Interviewer: What surface does this binder cover? The target is a thioesterase from Bacteroidota, and the design is a 68-residue minibinder.

Target sequence: MARIKIKVPEDFKFEVSLPVRITDLNYGNHVGNDALIALLHEARVQWLAMGGFSELNVGGPGIIMAAIAVQYKAEIFYGDILKIKIAVGEISNSGFQLYYMVTNKSQQEVAKAISDFGCFDHGQHKIALVPEGFIRFLQE

Starting binder: SDDYRITAVEIVPLPGGQRYVPAIFDSSPDSGIDRVVIYFRRFDRDPRDLSEAELREIAREAYELLVG

The predicted pose of the binder on its target:
């Protein structure tokens, strides 16, 4: 069986610590796969806000996640506090990639992730170019 | 390239209100941890309208884009 690896860049743009909540147990008594994605989403929203952006407006268009790959490296329990670091990957004409490194209080790697986003004009319902101001923010 | 499985028949909503299809890759049989899950969609199609063959093709493309 081939071993899948997500190689997170070391140039992190943002970091935040977030608690795992009881509502993150969406699939029985375990923290489900989507609960971590919700925490990554929160971290991303906070990072965008630092540049004056939101997922609905990165300088005109919004962003939509086309895909996210999550590598789960350790179990996540209710009450854990997770540190989430964000790095920027490839930037294309209409999209960009984000990487995530997730560690717990013991500095153990809990998860790694990569997501792919497209810029999207919700008014015209179509893919849009990445705005120049947002490119500058991604590269900072 | 045949190491992934679509393990859910239900399209999963994720934060932001969009719907995604999970595909699970077991990368460490020893522990059950170190699992890779890819959630994917197309911008122009509701995942609920896609056949299993189409979903598998999109999953393979997402794998190659993100981790290949």
């Amino acid at each position: 069986m081939a071993r899948i690896k997500i190689k997170v860049p070391e140039d992190f743009k943002f970091e935040v610590s977030l608690p795992v909540r009881i509502t993150d147990l969406n699939y029985g008594n375990h923290v489900g796969n989507d609960a971590l994605i919700a925490l990554l989403h929160e971290a991303r929203v906070q990072w965008l806000a630092m540049g004056g952006f939101s997922e609905l407006n990165v300088g005109g268009p919004g962003i939509i996640m086309a895909a996210i790959a999550v590598q789960y490296k350790a179990e996540i329990f209710y009450g854990d506090i997770l540190k989430i670091k964000i790095a920027v990957g490839e930037i294309s004409n209409s999209g960009f990639q984000l990487y995530y490194m997730v560690t717990n209080k013991s500095q153990q790697e809990v998860a790694k992730a990569i997501s792919d986003f497209g810029c999207f004009d919700h008014g015209q319902h179509k893919i849009a170019l990445v705005p120049e101001g947002f490119i500058r923010f991604l590269q900072e | 390239s045949d190491d992934y499985r679509i393990t859910a028949v239900e399209i999963v909503p994720l934060p932001g209100g969009q719907r995604y299809v999970p595909a699970i890759f077991d990368s460490s049989p020893d522990s059950g941890i170190d699992r890779v899950v890819i959630y994917f969609r197309r911008f122009d199609r509701d995942p609920r309208d896609l056949s299993e063959a189409e979903l598998r093709e999109i999953a393979r493309e997402a794998y190659e884009l993100l981790v290949g």

Designer: It covers an exposed strand edge, from target Ala66 to Tyr72, and the mostly nonpolar surface on either side. The binder's third strand pairs with that edge through backbone hydrogen bonds, while its helix lies against the target's sheet and its first strand reaches helical Ile37. All structures and binding effects discussed here are computed predictions rather than measurements.

Interviewer: What do the binder changes D34E, R35L and Y63V do?

Designer: They are predicted to be harmless, so the starting design remains the reference, our best so far. Binder Glu34 keeps the loop's backbone bond to target Tyr72 but loses aspartate's links to Arg3, Lys73 and Gln71. The pose shifts, and binder Leu35 trades a backbone bond for packing against target Ile4 and Gln71, perhaps compensating. Binder position 63 still meets target Ile4.

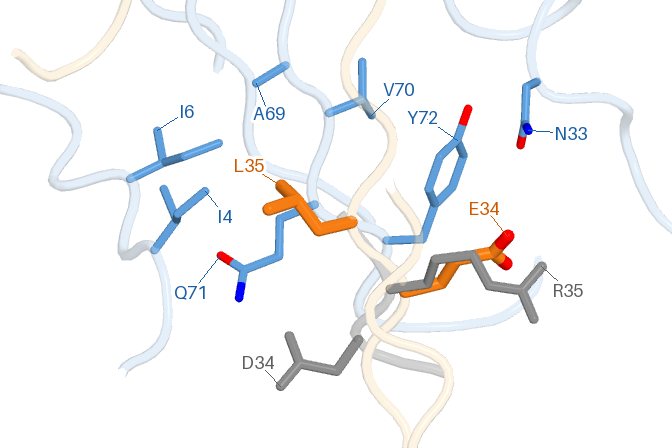
D34E and R35L near target Ile4, Gln71 and Tyr72, with old side chains gray, new ones orange and target residues blue. Here and below, any dashes link polar atoms that lie close in one sampled model; the text goes by what most predictions agree on, which may be fewer bonds.

Interviewer: How about D26F with D34Q?

Designer: This variant is predicted to bind worse, and has no reliable placement. Neutral glutamine cannot keep binder Asp34's salt bridges to target Arg3 and Lys73, but the previous variant tolerates losing them. Replacing binder Asp26, which grazes target Met1, may also matter.

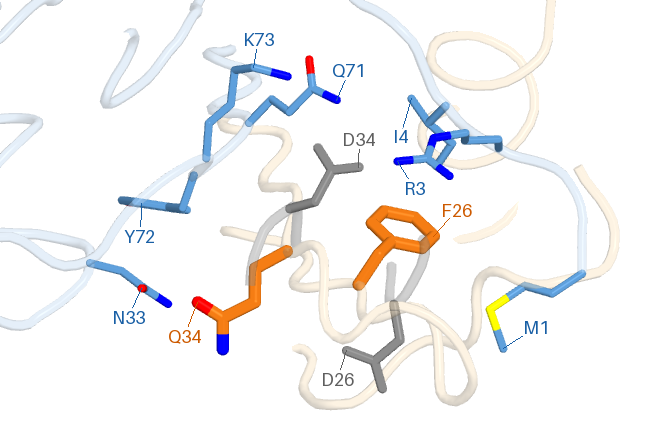
D34Q and D26F, overlaid on the reference pose, near target Met1, Arg3 and Lys73.

Interviewer: And L14K, I33Q and D34T?

Designer: Together they are predicted to be harmful. In the reference, binder Leu14 rests on target Ile37, and binder Ile33 on target Lys73 and Ala74. Polar replacements may suit this packing poorly, though their own contacts are uncertain.

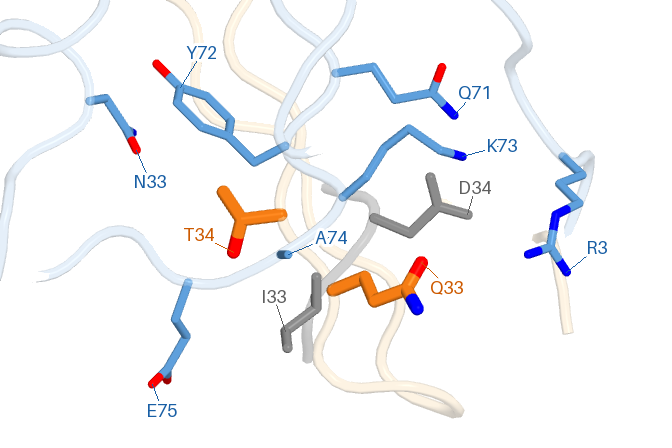
D34T and I33Q, overlaid on the reference pose, near target Arg3, Lys73 and Ala74.

Interviewer: What happens with L14I, Q18H, V36L and I38E?

Designer: The variant is predicted to bind far worse, with no convincing pose. Binder Val36 and Ile38, on the pairing strand, normally cover target Ile4, Gln71 and Ala69. Burying glutamate against that alanine could be costly, but the other changes may share the blame.

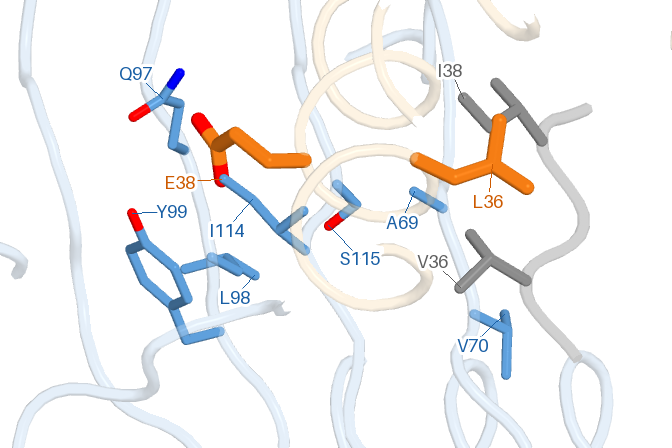
V36L and I38E, overlaid on the reference pose, near target Ala69, Val70 and Ile114.

Interviewer: What about F40Y and L65H?

Designer: Predicted binding is about the same, and the reference stays. On the binder's helix, His65 hydrogen-bonds to target Asp116 where leucine packs against it, plausibly an even trade. Binder Tyr40, like phenylalanine, only brushes target Ala66 and Ala67.

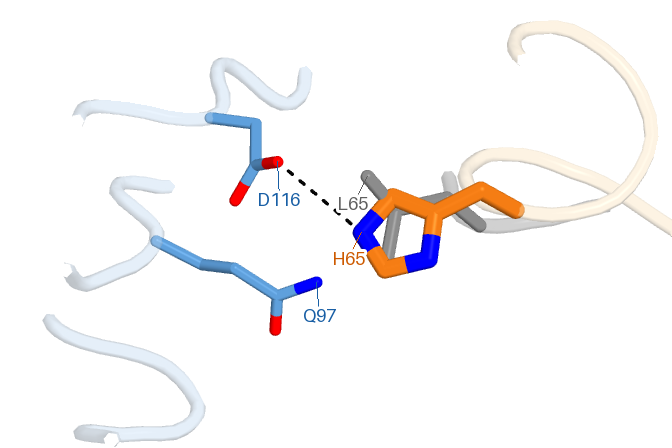
L65H beside target Gln97 and Asp116.

Interviewer: Suppose the changes are I38A, Y39Q, R41Q and A62I?

Designer: That set is predicted to be harmful, and leaves the pose uncertain. Binder Ile38 covers target Ala69, and binder Tyr39 lies against target Ile37 and Ile68, so alanine and glutamine probably offer too little nonpolar surface. Binder Arg41 bonds to target Ala66 through its backbone, which glutamine could in principle preserve.

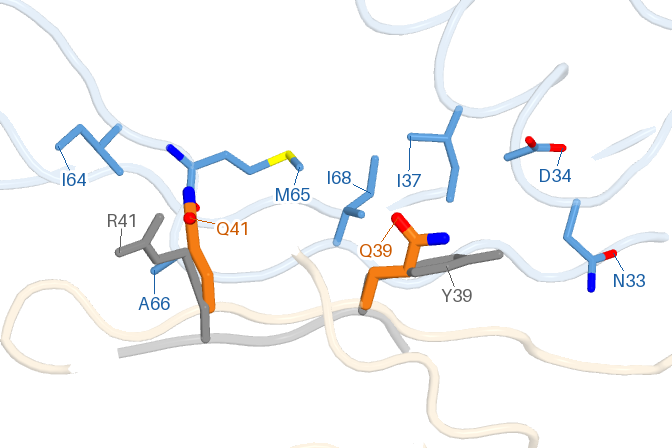
Y39Q and R41Q near target Ile37, Ala66 and Ile68.

Interviewer: How do D3S, F43I and Y63H fare?

Designer: With them, the design is predicted to bind worse. The binder's loop residue Phe43 sits among target Ile64, Ala66, Gly118 and Ile127, a patch isoleucine may fill less well. Binder Tyr63's contact with target Ile4 is also at stake, and no dependable structure separates these effects.

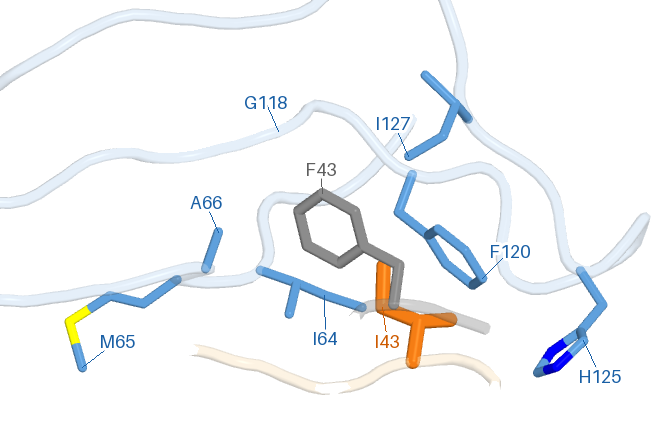
F43I, overlaid on the reference pose, near target Ile64, Ala66 and Ile127.

Interviewer: And L14F with I38W?

Designer: The pair is predicted to be harmful. Both put larger rings where aliphatic side chains already meet target Ile37 and Ala69. Crowding is a reasonable guess, though the variant cannot be placed with confidence.

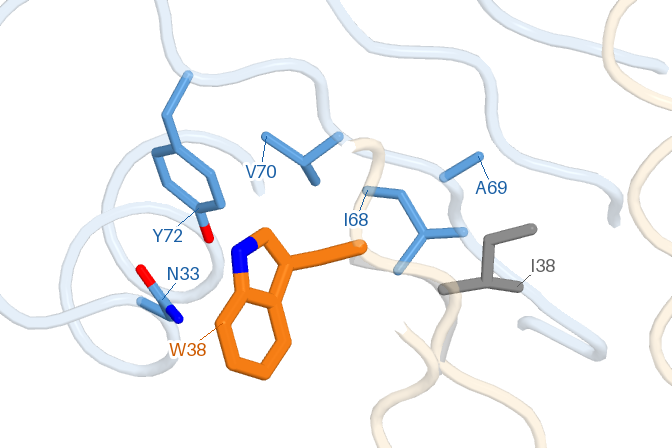
I38W near target Ile68, Ala69 and Val70.

Interviewer: What comes of Y39V and F40L?

Designer: This variant is predicted to bind worse, and its pose is unresolved. Valine suits a strand but probably lacks binder Tyr39's reach toward target Ile37 and Ile68. Binder Phe40 has little target contact, yet its replacement could contribute.

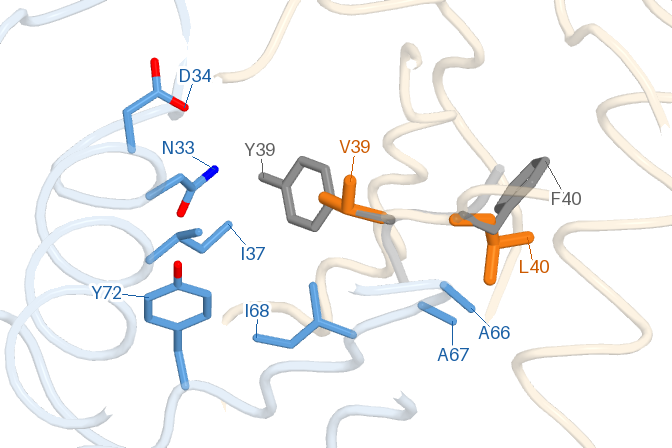
Y39V and F40L near target Ile37, Ala67 and Ile68.

Interviewer: What about R35P and L66E?

Designer: They are predicted to be harmful, with no trustworthy pose. Binder Leu66 nestles against target Ala67, Ile68, Ala69 and Ile114, an unlikely home for a carboxylate. Proline, lacking an amide hydrogen, may also disturb the backbone pairing of binder position 35 with target Tyr72.

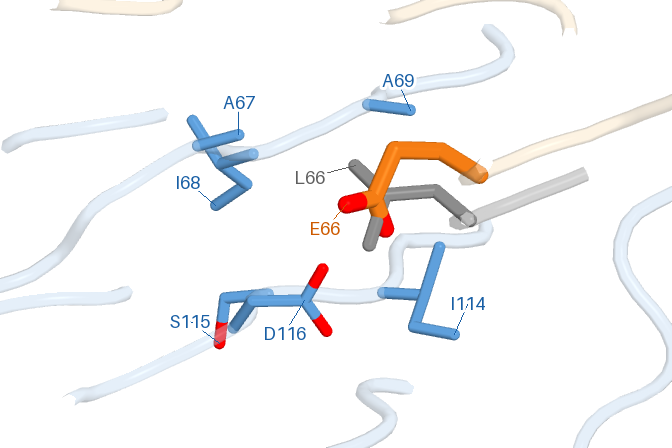
L66E near target Ala67, Ala69 and Ile114.

Interviewer: And D2R with Q18R?

Designer: This variant is predicted to bind better and becomes the reference. Neither binder position, in the opening loop and second strand, holds a steady target contact before or after. Elsewhere, binder Asp3 gains contact with target Met1, and binder Val67 loses target Ile6. These contacts do not explain the gain.

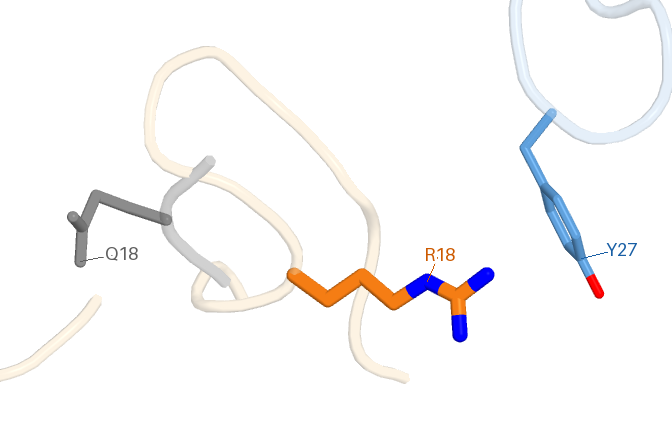
Q18R near target Tyr27, with the old binder overlaid on the new pose.

Interviewer: What do P22A, I33V and R35K do?

Designer: They are predicted to be helpful, and all carry forward. Binder Lys35 keeps the backbone bond to target Tyr72 and adds packing against it, a possible source of the gain. Binder Val33 still covers target Lys73 and Ala74, while binder position 22 stays off the interface. Packing by binder Arg41 on target Ala66, and by binder Leu65 on target Asp116, is lost.

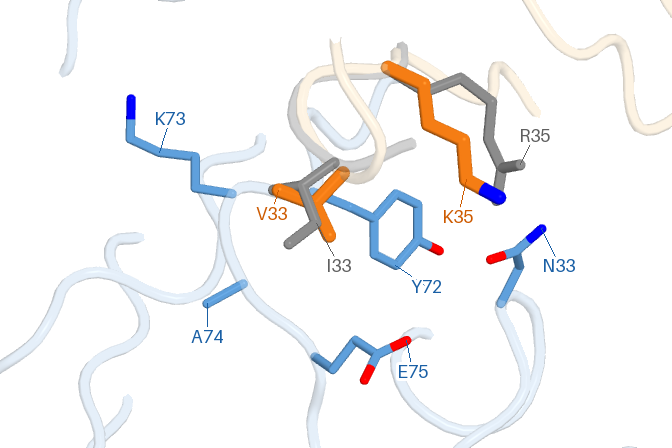
R35K and I33V beside target Tyr72, Lys73 and Ala74.

Interviewer: How about G32R and E57R?

Designer: The combination is predicted to bind worse. The binder's loop gains a salt bridge from Arg32 to target Glu75, while its helical position 57 has no steady contact either way. The contacts leave the loss unexplained; a new salt bridge does not guarantee improvement.

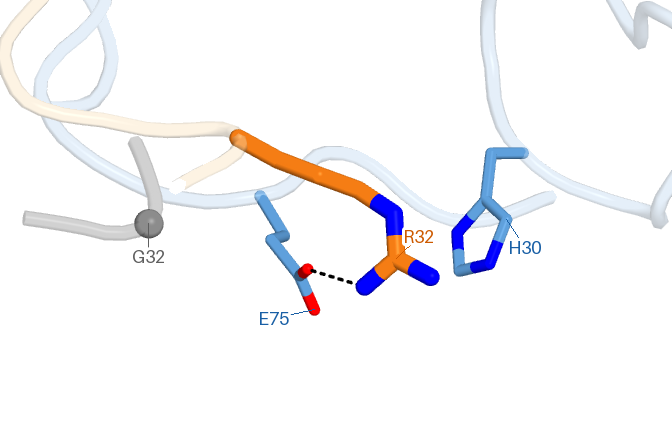
G32R near target His30 and Glu75, with the old binder overlaid on the new pose.

Interviewer: And Y20L with L66V?

Designer: These are predicted to be very harmful, leaving no reliable pose. Binder Tyr20, on the second strand, lies against target Met65 and hydrogen-bonds to its backbone, a bond leucine's side chain cannot make. The shorter Val66 may also underfill the patch around target Ala69 and Ile114.

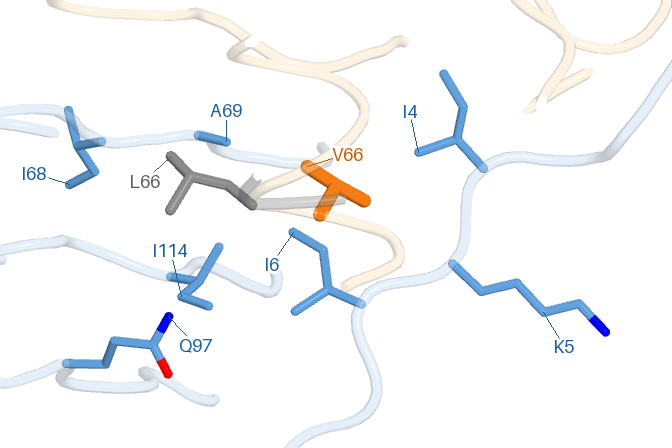
L66V near target Ile68, Ala69 and Ile114.

Interviewer: What about D3A and Y4L?

Designer: Together they are predicted to be harmless, and the reference stays. Binder Asp3 only skims target Ala2, and neither replacement makes a lasting contact, which fits a peripheral role for this loop.

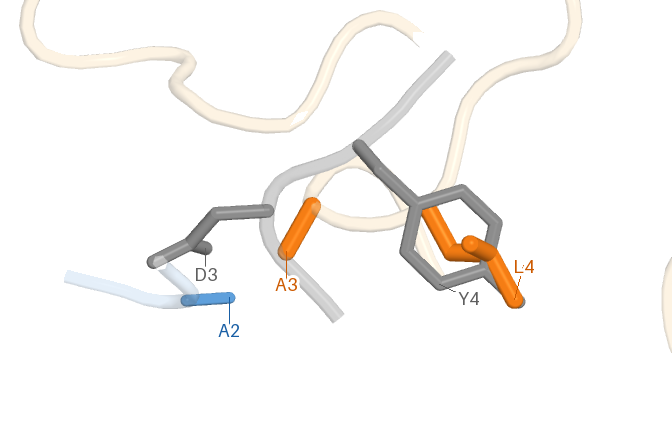
D3A and Y4L near target Ala2.

Interviewer: Suppose D3A comes with I38V, A62T and G68S?

Designer: That variant is predicted to bind better and takes over as the reference. Binder Val38 retains contact with target Ala69, and helical Thr62 now grazes target Ala67. Binder Ala3 and Ser68 have no steady partners. A compact, strand-favoring valine may fit well here, but no single change can take the credit.

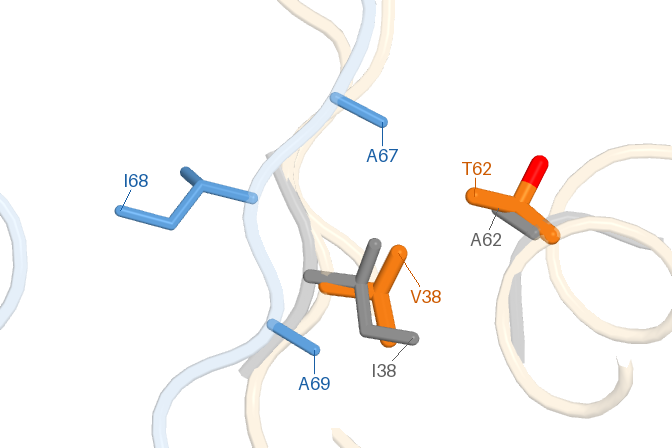
I38V and A62T beside target Ala67, Ile68 and Ala69.

Interviewer: How do L14K, Y20F and F40L fare?

Designer: The result is predicted to bind far worse. Binder Lys14 exchanges packing on target Ile37 for a salt bridge to target Asp34. Lacking a hydroxyl, binder Phe20 still touches target Met65 but loses the hydrogen bond, and binder Leu40 has only glancing contact with target Ala67. Binder Pro15 also leaves target Ala38 and His41, and binder Arg41 replaces Arg18 against target Ile64. The new contacts apparently cannot repay the losses.

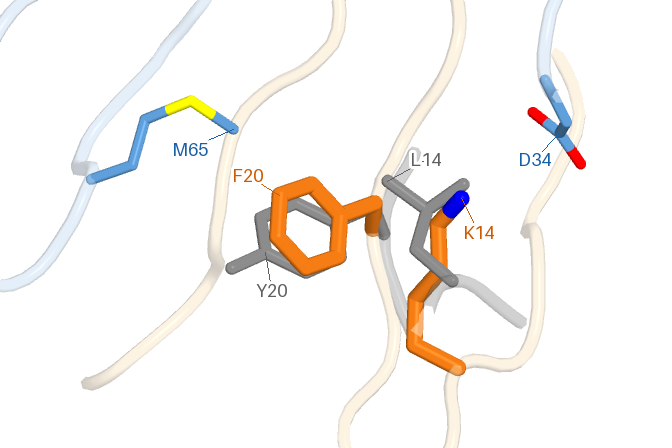
L14K and Y20F near target Asp34 and Met65, with the old binder overlaid on the new pose.

Interviewer: And G32R with L55K?

Designer: This pair is predicted to be helpful and is kept. Neither binder position contacts the target steadily before or after, so the reason is unclear. G32R's opposite outcome alongside E57R suggests that the accompanying changes matter.

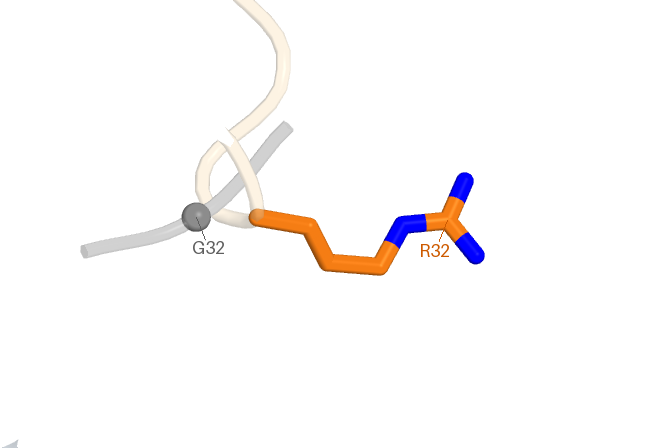
G32R, with no target residue close enough to be drawn.

Interviewer: Which design is best overall?

Designer: That last variant, which has a confidently modelled interface and is predicted to bind far better than the start. It carries D2R, D3A, Q18R, P22A, G32R, I33V, R35K, I38V, L55K, A62T and G68S.

Final binder: SRAYRITAVEIVPLPGGRRYVAAIFDSSPDSRVDKVVVYFRRFDRDPRDLSEAEKREIARETYELLVS

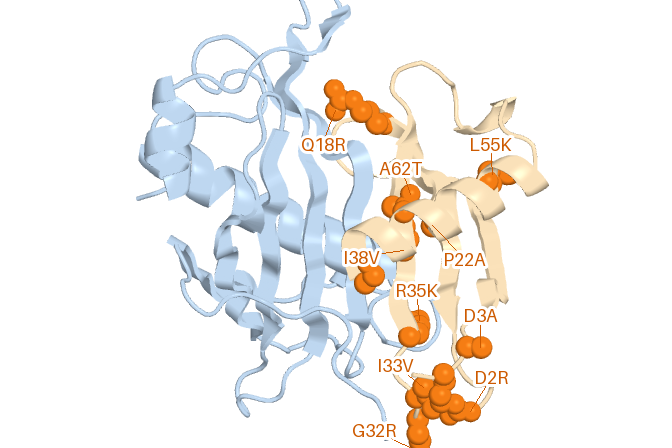
The final complex, with the target pale blue, the binder pale orange and side chains that differ from the start as orange spheres.

Interviewer: So what does this target want from a binder?

Designer: The predictions favor a paired strand with nonpolar packing on both sides. Binder positions 35, 37, 39 and 41 make backbone bonds to target Tyr72, Val70, Ile68 and Ala66. Along that strand, the favored side chains are lysine at 35, a compact aliphatic one at 38, and tyrosine at 39, which covers target Ile37 and Ile68 and, in the final design, hydrogen-bonds to target Asp34.

On the binder's flanks, they favor Leu14 and Pro15 against the target helix, Tyr20 with its hydroxyl at target Met65, aromatic Phe43 by target Ile127, and a full-length Leu66 on the target's sheet.

They disfavor variants with charges at binder positions 14, 38 or 66, a bulky ring at 38, proline at 35, or smaller residues at 20, 39, 43 or 66. Because the changes come in groups, each preference is an inference, but overall the predictions favor preserving close nonpolar packing over trading it for salt bridges.